Changing side chains on a minibinder against Blc

The target is the outer membrane lipoprotein Blc from Paraburkholderia.

Target sequence: MELDQYLGRWYELARYDNRFERGCEGVTAEYSRRDDGYIGVKNTCRVGSPDGAARESLGRAKVVPDSGGAKLKVSFWGPFFVGDYWVLDHADDYSWSIVGEPSGRFLWILTRVARPSDSLTETLYKRVAALGYDTSLLRRTAQPG

Starting binder sequence: GYSKADNILFTLENAKTIEEYELFIKYLEKEWKSGKLSKEISKEQYEEVKKLAKEWLEEKKNQ

The two are predicted to dock like this:
């Protein structure tokens, strides 16, 4: 995985629901290089609807050595890089990404556009299933038009 | 979602060991006592986070 091509904004297509994103729609994640060598993480949530009030969560990430650039550790609080972020699959052109972590409790489908086609959505659900994940647990995230 | 309290709970939820849980709880209390955290979350949010953290720690100890 090429980190520089992975940077920028991602829209959340679907997720396994979790405490961190409870009540969130219009979810985006934005990744950037920081001057201190960490990857900057800016997660944005629209509370209650895709047009809701914006709330941001800022974090930092670092690449796990010898992971081919596909595994990151993320911190959203203090010096604690406890969040596992594993790019399980991605498009060759970095137009979509499937992200998980070792426990199977978290899963995300990310796209570069807010409202990908139904055909791409179906393809991504099939890829998630082929990776061994239960797609019935995926919650679609409403995105603005 | 995405509140400072949610970030803290995410961190606690991802602790791997009892020692990490205890470290995170000590850090939470230190940041509250110093006044740094009270500028970002309410006392009600802090008490809720602390209550959940203690419950999760007890669950881990019983596993």

Nothing here is measured in an assay: the structures and all effects on binding are a model's predictions.

In the first round, predicted binding after Tyr2Phe + Ile8Val is about the same as for the starting design. In the binder's opening loop, Phe2 keeps the tyrosine's backbone hydrogen bond to target Phe20 and its packing across the strands carrying Asn43 and Ser57, but loses contact with target Glu21 and Cys24. On binder helix 1, the smaller Val8 still reaches target Trp77. The tyrosine hydroxyl seems dispensable. The starting design remains the parent, the best design so far and the base for the next change.

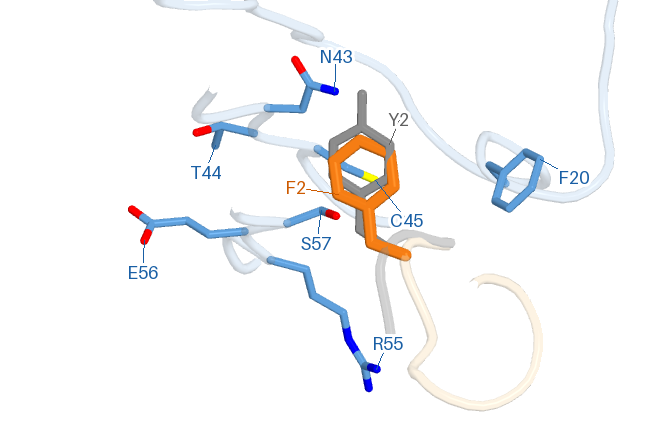
Tyr2Phe is shown with the old side chain in gray, the new one in orange, and target residues including Phe20, Asn43 and Ser57 in blue. Only one of the repeated predictions is pictured each time, with dashes for its possible hydrogen bonds; the discussion ignores those that don't recur across predictions.

Lys16Leu + Leu28Trp greatly weakens predicted binding. The binder's loop residue Lys16 forms a salt bridge with target Asp84, whereas the uncharged leucine only grazes target Val82. On binder helix 2, Trp28 meets target Trp77 as the leucine does, but binder Thr11 loses its contact with that ring. Either the lost charge pair or the added bulk could be responsible, and neither change is kept.

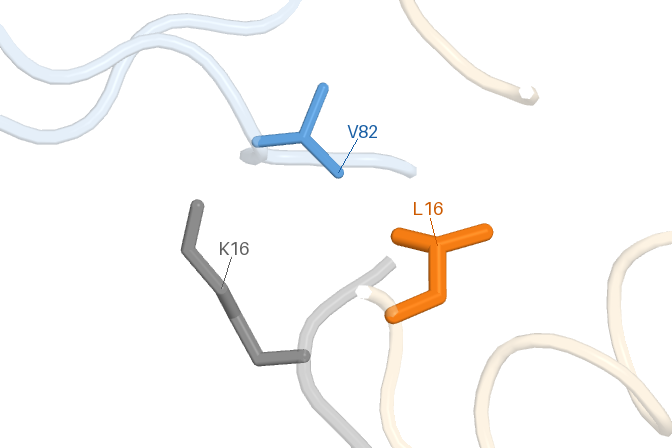
Lys16Leu is shown near target Val82, with the old binder laid onto the new pose.

For Thr11Asn, the prediction is weaker binding than the parent's. Threonine on binder helix 1 nestles against target Trp77, Phe80 and Val82. Asparagine trades that packing for hydrogen bonds to target Ser75 and the backbone of Phe76 and Trp77. Polar groups must shed water to form such bonds, so these probably fail to repay the lost nonpolar contact. Thr11 stays.

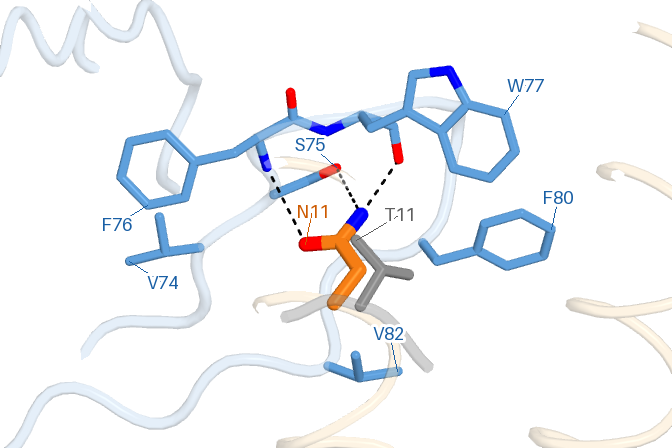
Thr11Asn is shown among target residues including Ser75, Phe76, Trp77, Phe80 and Val82.

Thr11Ser + Glu13Ser may, by the model's estimate, make the binder less potent than the parent. Serine lacks threonine's methyl group and only brushes target Phe76, Trp77 and Val82. Further along helix 1, Ser13 meets target Phe20 in place of glutamate's faint contacts with target Arg19, Arg105 and Phe106, while binder Tyr2, Leu9 and Phe10 each lose some packing. This fits a need for nonpolar contact at position 11, though Glu13Ser may contribute. The parent stands.

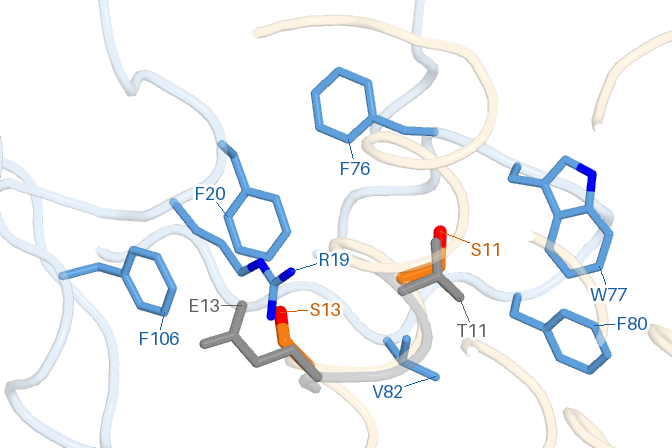
Thr11Ser + Glu13Ser is shown with target residues including Arg19, Phe20, Trp77 and Val82.

Predicted binding after Ile8Trp is far weaker. Both side chains lie against target Trp77, but with tryptophan present, binder Leu9 loses target Arg19 and binder Phe10 loses target Phe106. A plausible reading is that the large ring disturbs how helix 1 sits. The change is dropped.

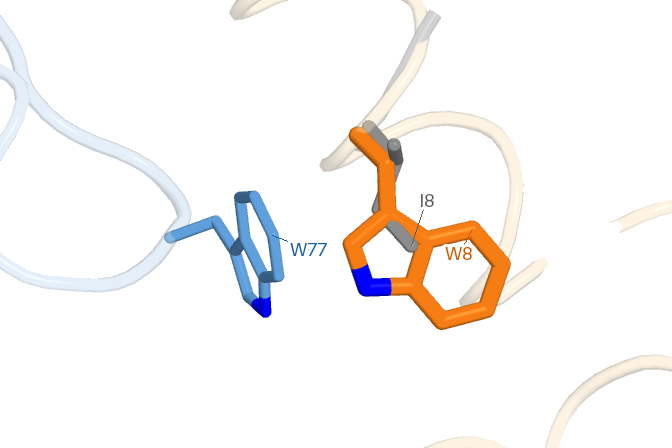
Ile8Trp is shown beside target Trp77.

Glu13Asn + Tyr27Lys weakens modelled binding. The ring of Tyr27, on binder helix 2, covers the target loop from Trp77 to Phe80, while the slender lysine misses Gly78 and Pro79. Binder Asn13 picks up target Phe20, and binder Glu31 gains a hydrogen bond to target Trp77. However, binder Tyr2, Leu9 and Phe10 lose the same contacts as in the round with Ser13, so either change could carry the cost. Both are discarded.

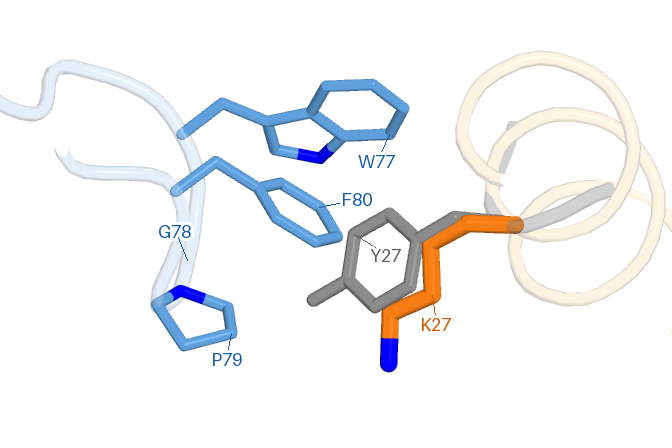
Tyr27Lys is shown against target Trp77, Gly78, Pro79 and Phe80.

For Ser3Trp + Ile8Phe, the computed call is much weaker binding than the parent's. Binder Ser3 scarcely reaches target Arg55, whereas Trp3 lies along the strand from Arg55 to Ser57. Binder Phe8 retains contact with target Trp77. The pose shifts, and the binder's opening loop loses its backbone hydrogen bonds to target Phe20, Arg22 and Arg55. The added bulk appears to displace existing interactions, and the parent is retained.

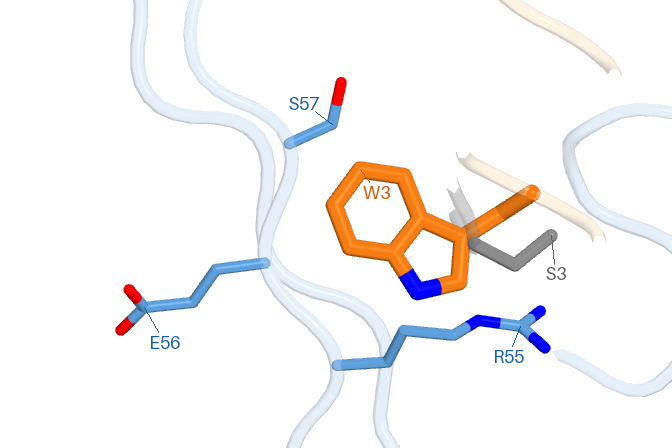
Ser3Trp is shown beside target Arg55, Glu56 and Ser57.

Ile8Thr + Phe10Thr is expected to leave the binder far less potent. In the parent, Ile8 rests on target Trp77 and Phe10 fits among target Phe20, Phe76, Gly83 and Phe106. With both threonines, the model cannot place the binder reliably, so no new contacts can be described. Helix 1 has probably lost too much hydrophobic surface, and the pair is set aside.

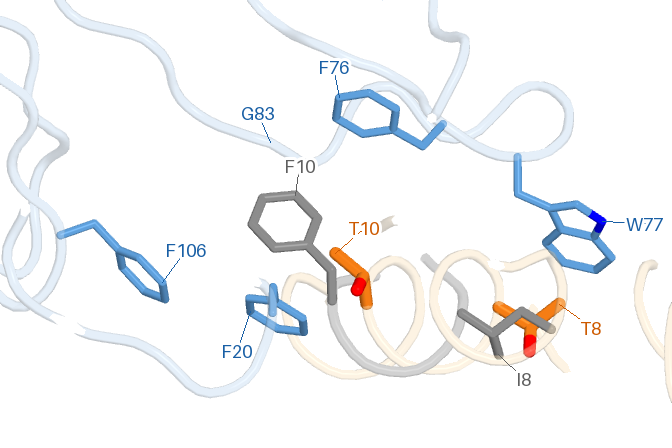
Ile8Thr + Phe10Thr is shown with target Phe20, Phe76, Trp77, Gly83 and Phe106.

Computed binding after Lys4Leu + Ile8Tyr is much weaker. At the start of binder helix 1, Leu4 only skims target Trp77, as lysine does. Tyr8 keeps isoleucine's contact with that ring, and binder Asp6 even gains a salt bridge to target Arg19. These contacts do not explain the loss, but every aromatic tried at position 8 has accompanied a large drop, suggesting limited room. Neither change is kept.

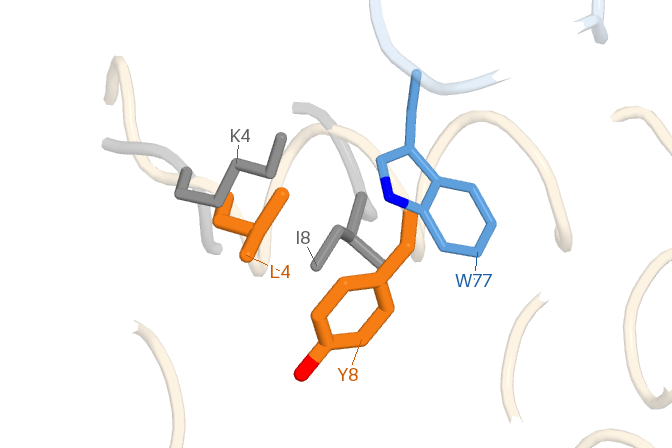
Lys4Leu + Ile8Tyr is shown around target Trp77.

Leu28Ser improves predicted binding. Leucine on binder helix 2 presses against target Trp77, while serine hardly touches it, and no new contact accounts for the gain. Since binder Ile8, Thr11 and Tyr27 also surround that ring, a smaller neighbour may let it settle more comfortably, which would fit the poor result with Trp28. The Ser28 design becomes the parent.

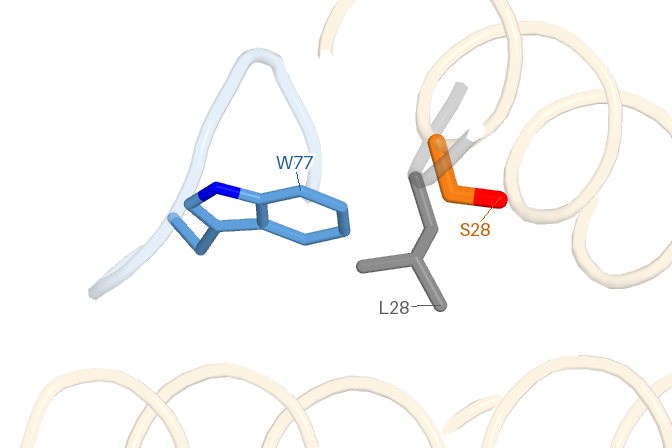
Leu28Ser is shown next to target Trp77.

For Asn7His + Ser28Tyr, binding is predicted to be weaker than in this new parent. On binder helix 1, His7 keeps asparagine's hydrogen bond to target Ser57 and contact with Phe76, and adds target Phe20. Tyr28 goes beyond serine's light touch, packing against target Trp77 and hydrogen bonding to its backbone. Meanwhile, binder Ile8 loses that tryptophan and binder Tyr2 loses target Cys24 and Arg55. Bulk at position 28 is again a suspect, though not isolated here. The parent stands.

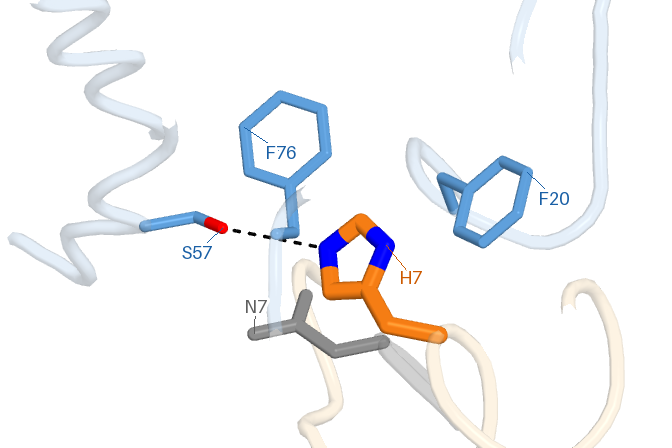
Asn7His is shown with target Phe20, Ser57 and Phe76.

Ile8Val + Phe10Trp may render the binder more potent than the parent, according to the model. Val8 preserves the contact with target Trp77, which Leu37 on binder helix 3 now also reaches. Trp10 meets target Phe20 and Phe76 as phenylalanine does, and lies against Gly83 instead of Phe106. Its broader ring may fill this aromatic patch better. Ile8Val was earlier part of a neutral pair, which hints at Trp10, but neither change is tested alone. Both are carried forward.

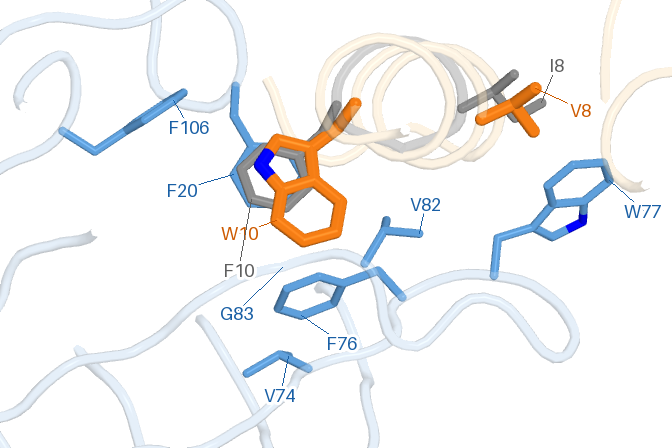
Ile8Val + Phe10Trp is shown among target residues including Phe20, Phe76, Trp77 and Gly83.

Modelled binding after Ala15Ile + Phe24Ile is far weaker. In the binder loop after helix 1, Ile15 turns alanine's glancing contact with target Val82 into packing. On helix 2, Ile24 meets target Trp77 and Phe80 just as phenylalanine does, but binder Leu23 loses target Phe80 and binder Leu37 loses target Trp77. Replacing a flat ring with a branched chain may spoil the fit around these aromatics, or Ile15 may be awkward in its loop. Both are dropped.

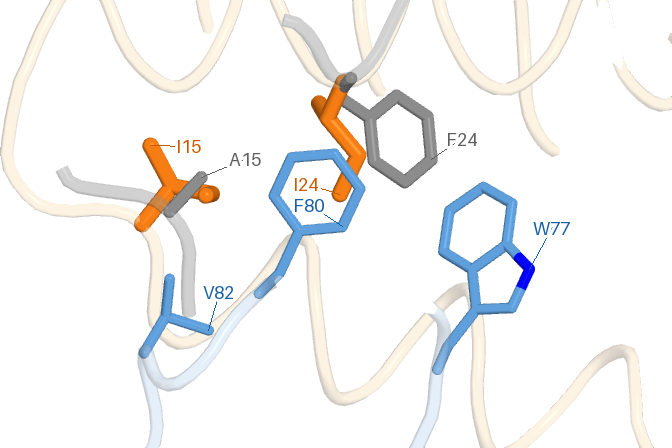
Ala15Ile + Phe24Ile is shown with target Trp77, Phe80 and Val82.

Lys4Met + Ala15Leu improves computed binding. Methionine, flexible and nonpolar, settles against target Trp77, which lysine only grazes. Binder Leu15 remains peripheral, brushing target Phe80 as well as Val82. Binder Lys16 also no longer sits near the like charge of target Lys73. Better cover for the tryptophan and less repulsion may outweigh losing the hydrogen bond from binder Asn7 to target Ser57 and the contact of binder Leu9 with target Arg19. The changes enter the parent together, their separate shares unknown.

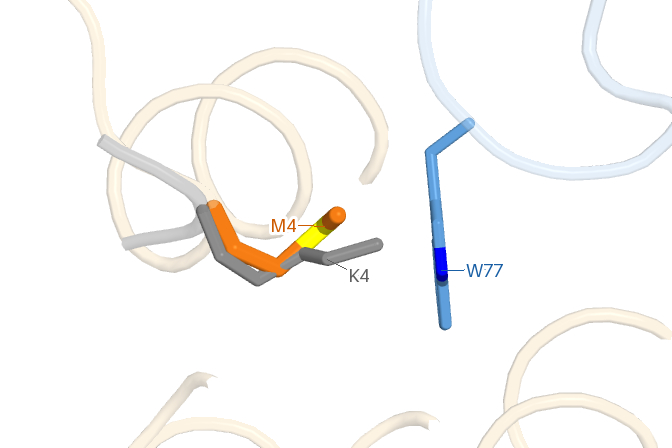
Lys4Met is shown beside target Trp77.

For Tyr2Trp, the model's call is weaker binding relative to the parent. Binder Tyr2 lies across target Asn43, Cys45, Glu56 and Ser57. Tryptophan keeps only Ser57 of these, adding a hydrogen bond to it, and contacts target Phe20 and Phe76 instead. Given that phenylalanine is tolerated, a single six-membered ring seems better matched to this strand surface. Tyr2 stays.

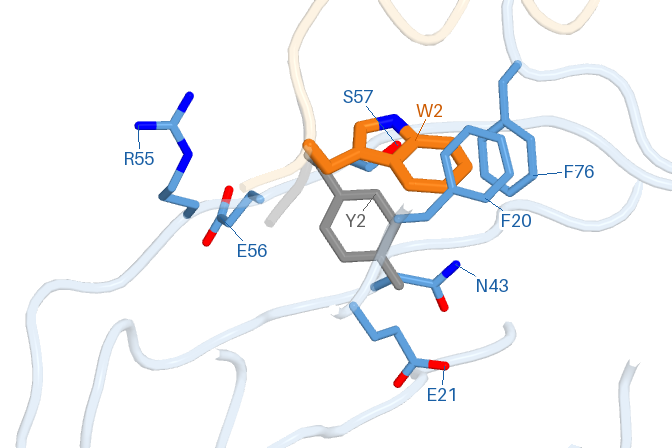
Tyr2Trp is shown with target residues including Phe20, Asn43, Glu56, Ser57 and Phe76.

Glu13Val + Asn14Phe is predicted to make the binder much less potent. In this parent, Glu13 forms a salt bridge with target Arg19, whereas valine finds no lasting partner. Binder Phe14 keeps asparagine's contact with target Val82 and extends to Phe106, and hydrogen bonds to target Arg55 and Ser57 return. Losing the charge pair is a likely cost, though the bulk of Phe14 could also matter. The parent is retained.

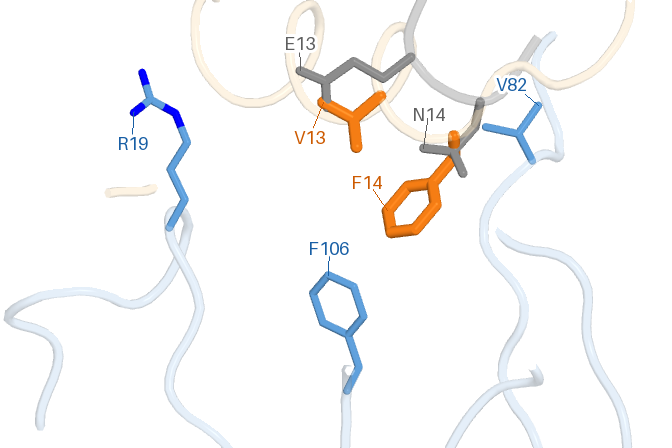
Glu13Val + Asn14Phe is shown with target Arg19, Val82 and Phe106.

Predicted binding after Ser3Asp + Asn14Leu is about the same. Binder Ser3 has no stable contact, and aspartate only brushes target Arg55 without forming a salt bridge. Binder Leu14 rests on target Val82 as asparagine does, while binder Thr11 loses contact with target Trp77. The extra charge and hydrophobicity seem to bring no net benefit, so the parent is unchanged.

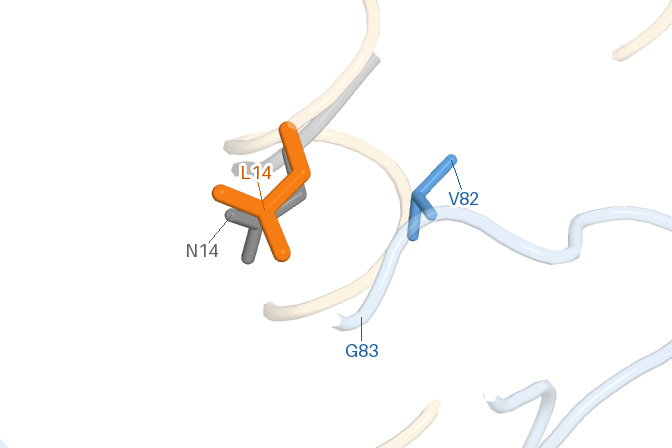
Asn14Leu is shown near target Val82 and Gly83.

The best design overall carries Lys4Met + Ile8Val + Phe10Trp + Ala15Leu + Leu28Ser. It is predicted to bind far better than the starting design, and its interface is modelled with confidence.

Final binder sequence: GYSMADNVLWTLENLKTIEEYELFIKYSEKEWKSGKLSKEISKEQYEEVKKLAKEWLEEKKNQ

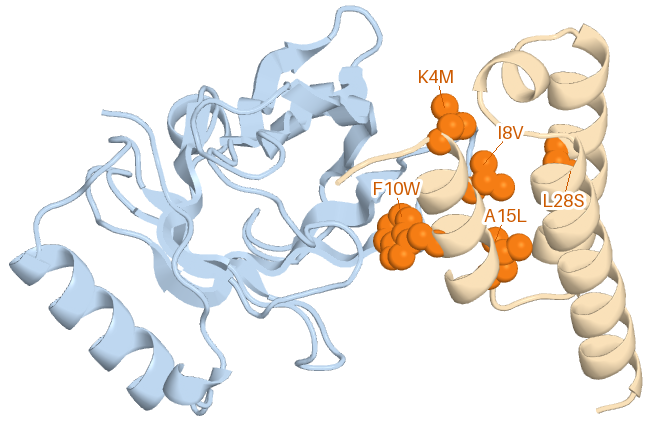
The whole final complex is shown with the target in pale blue, the binder in pale orange, and side chains that differ from the start as orange spheres.

The predictions favor a binder that wraps the target loop from Trp77 to Phe80 in nonpolar surface without crowding it. Binder Met4, Val8, Thr11, Leu23, Phe24, Tyr27 and Leu37 provide that cover. Position 8 suits a compact aliphatic chain, position 11 suits threonine with its methyl group, and position 28 does best with a small serine. The rings at positions 24 and 27 appear worth keeping, although that evidence comes from paired changes.

Elsewhere, the favored binder places a large aromatic at position 10 against target Phe20 and Phe76, tyrosine or phenylalanine at position 2 across the target strands bearing Asn43 and Ser57, and probably glutamate at position 13 opposite target Arg19. The predictions argue against aromatics at binder positions 8 and 28, tryptophan at position 2, and swapping the packing residues of helix 1 for more polar ones. Here an added hydrogen bond or a larger ring tends to lower predicted affinity when it comes at the expense of packing already in place.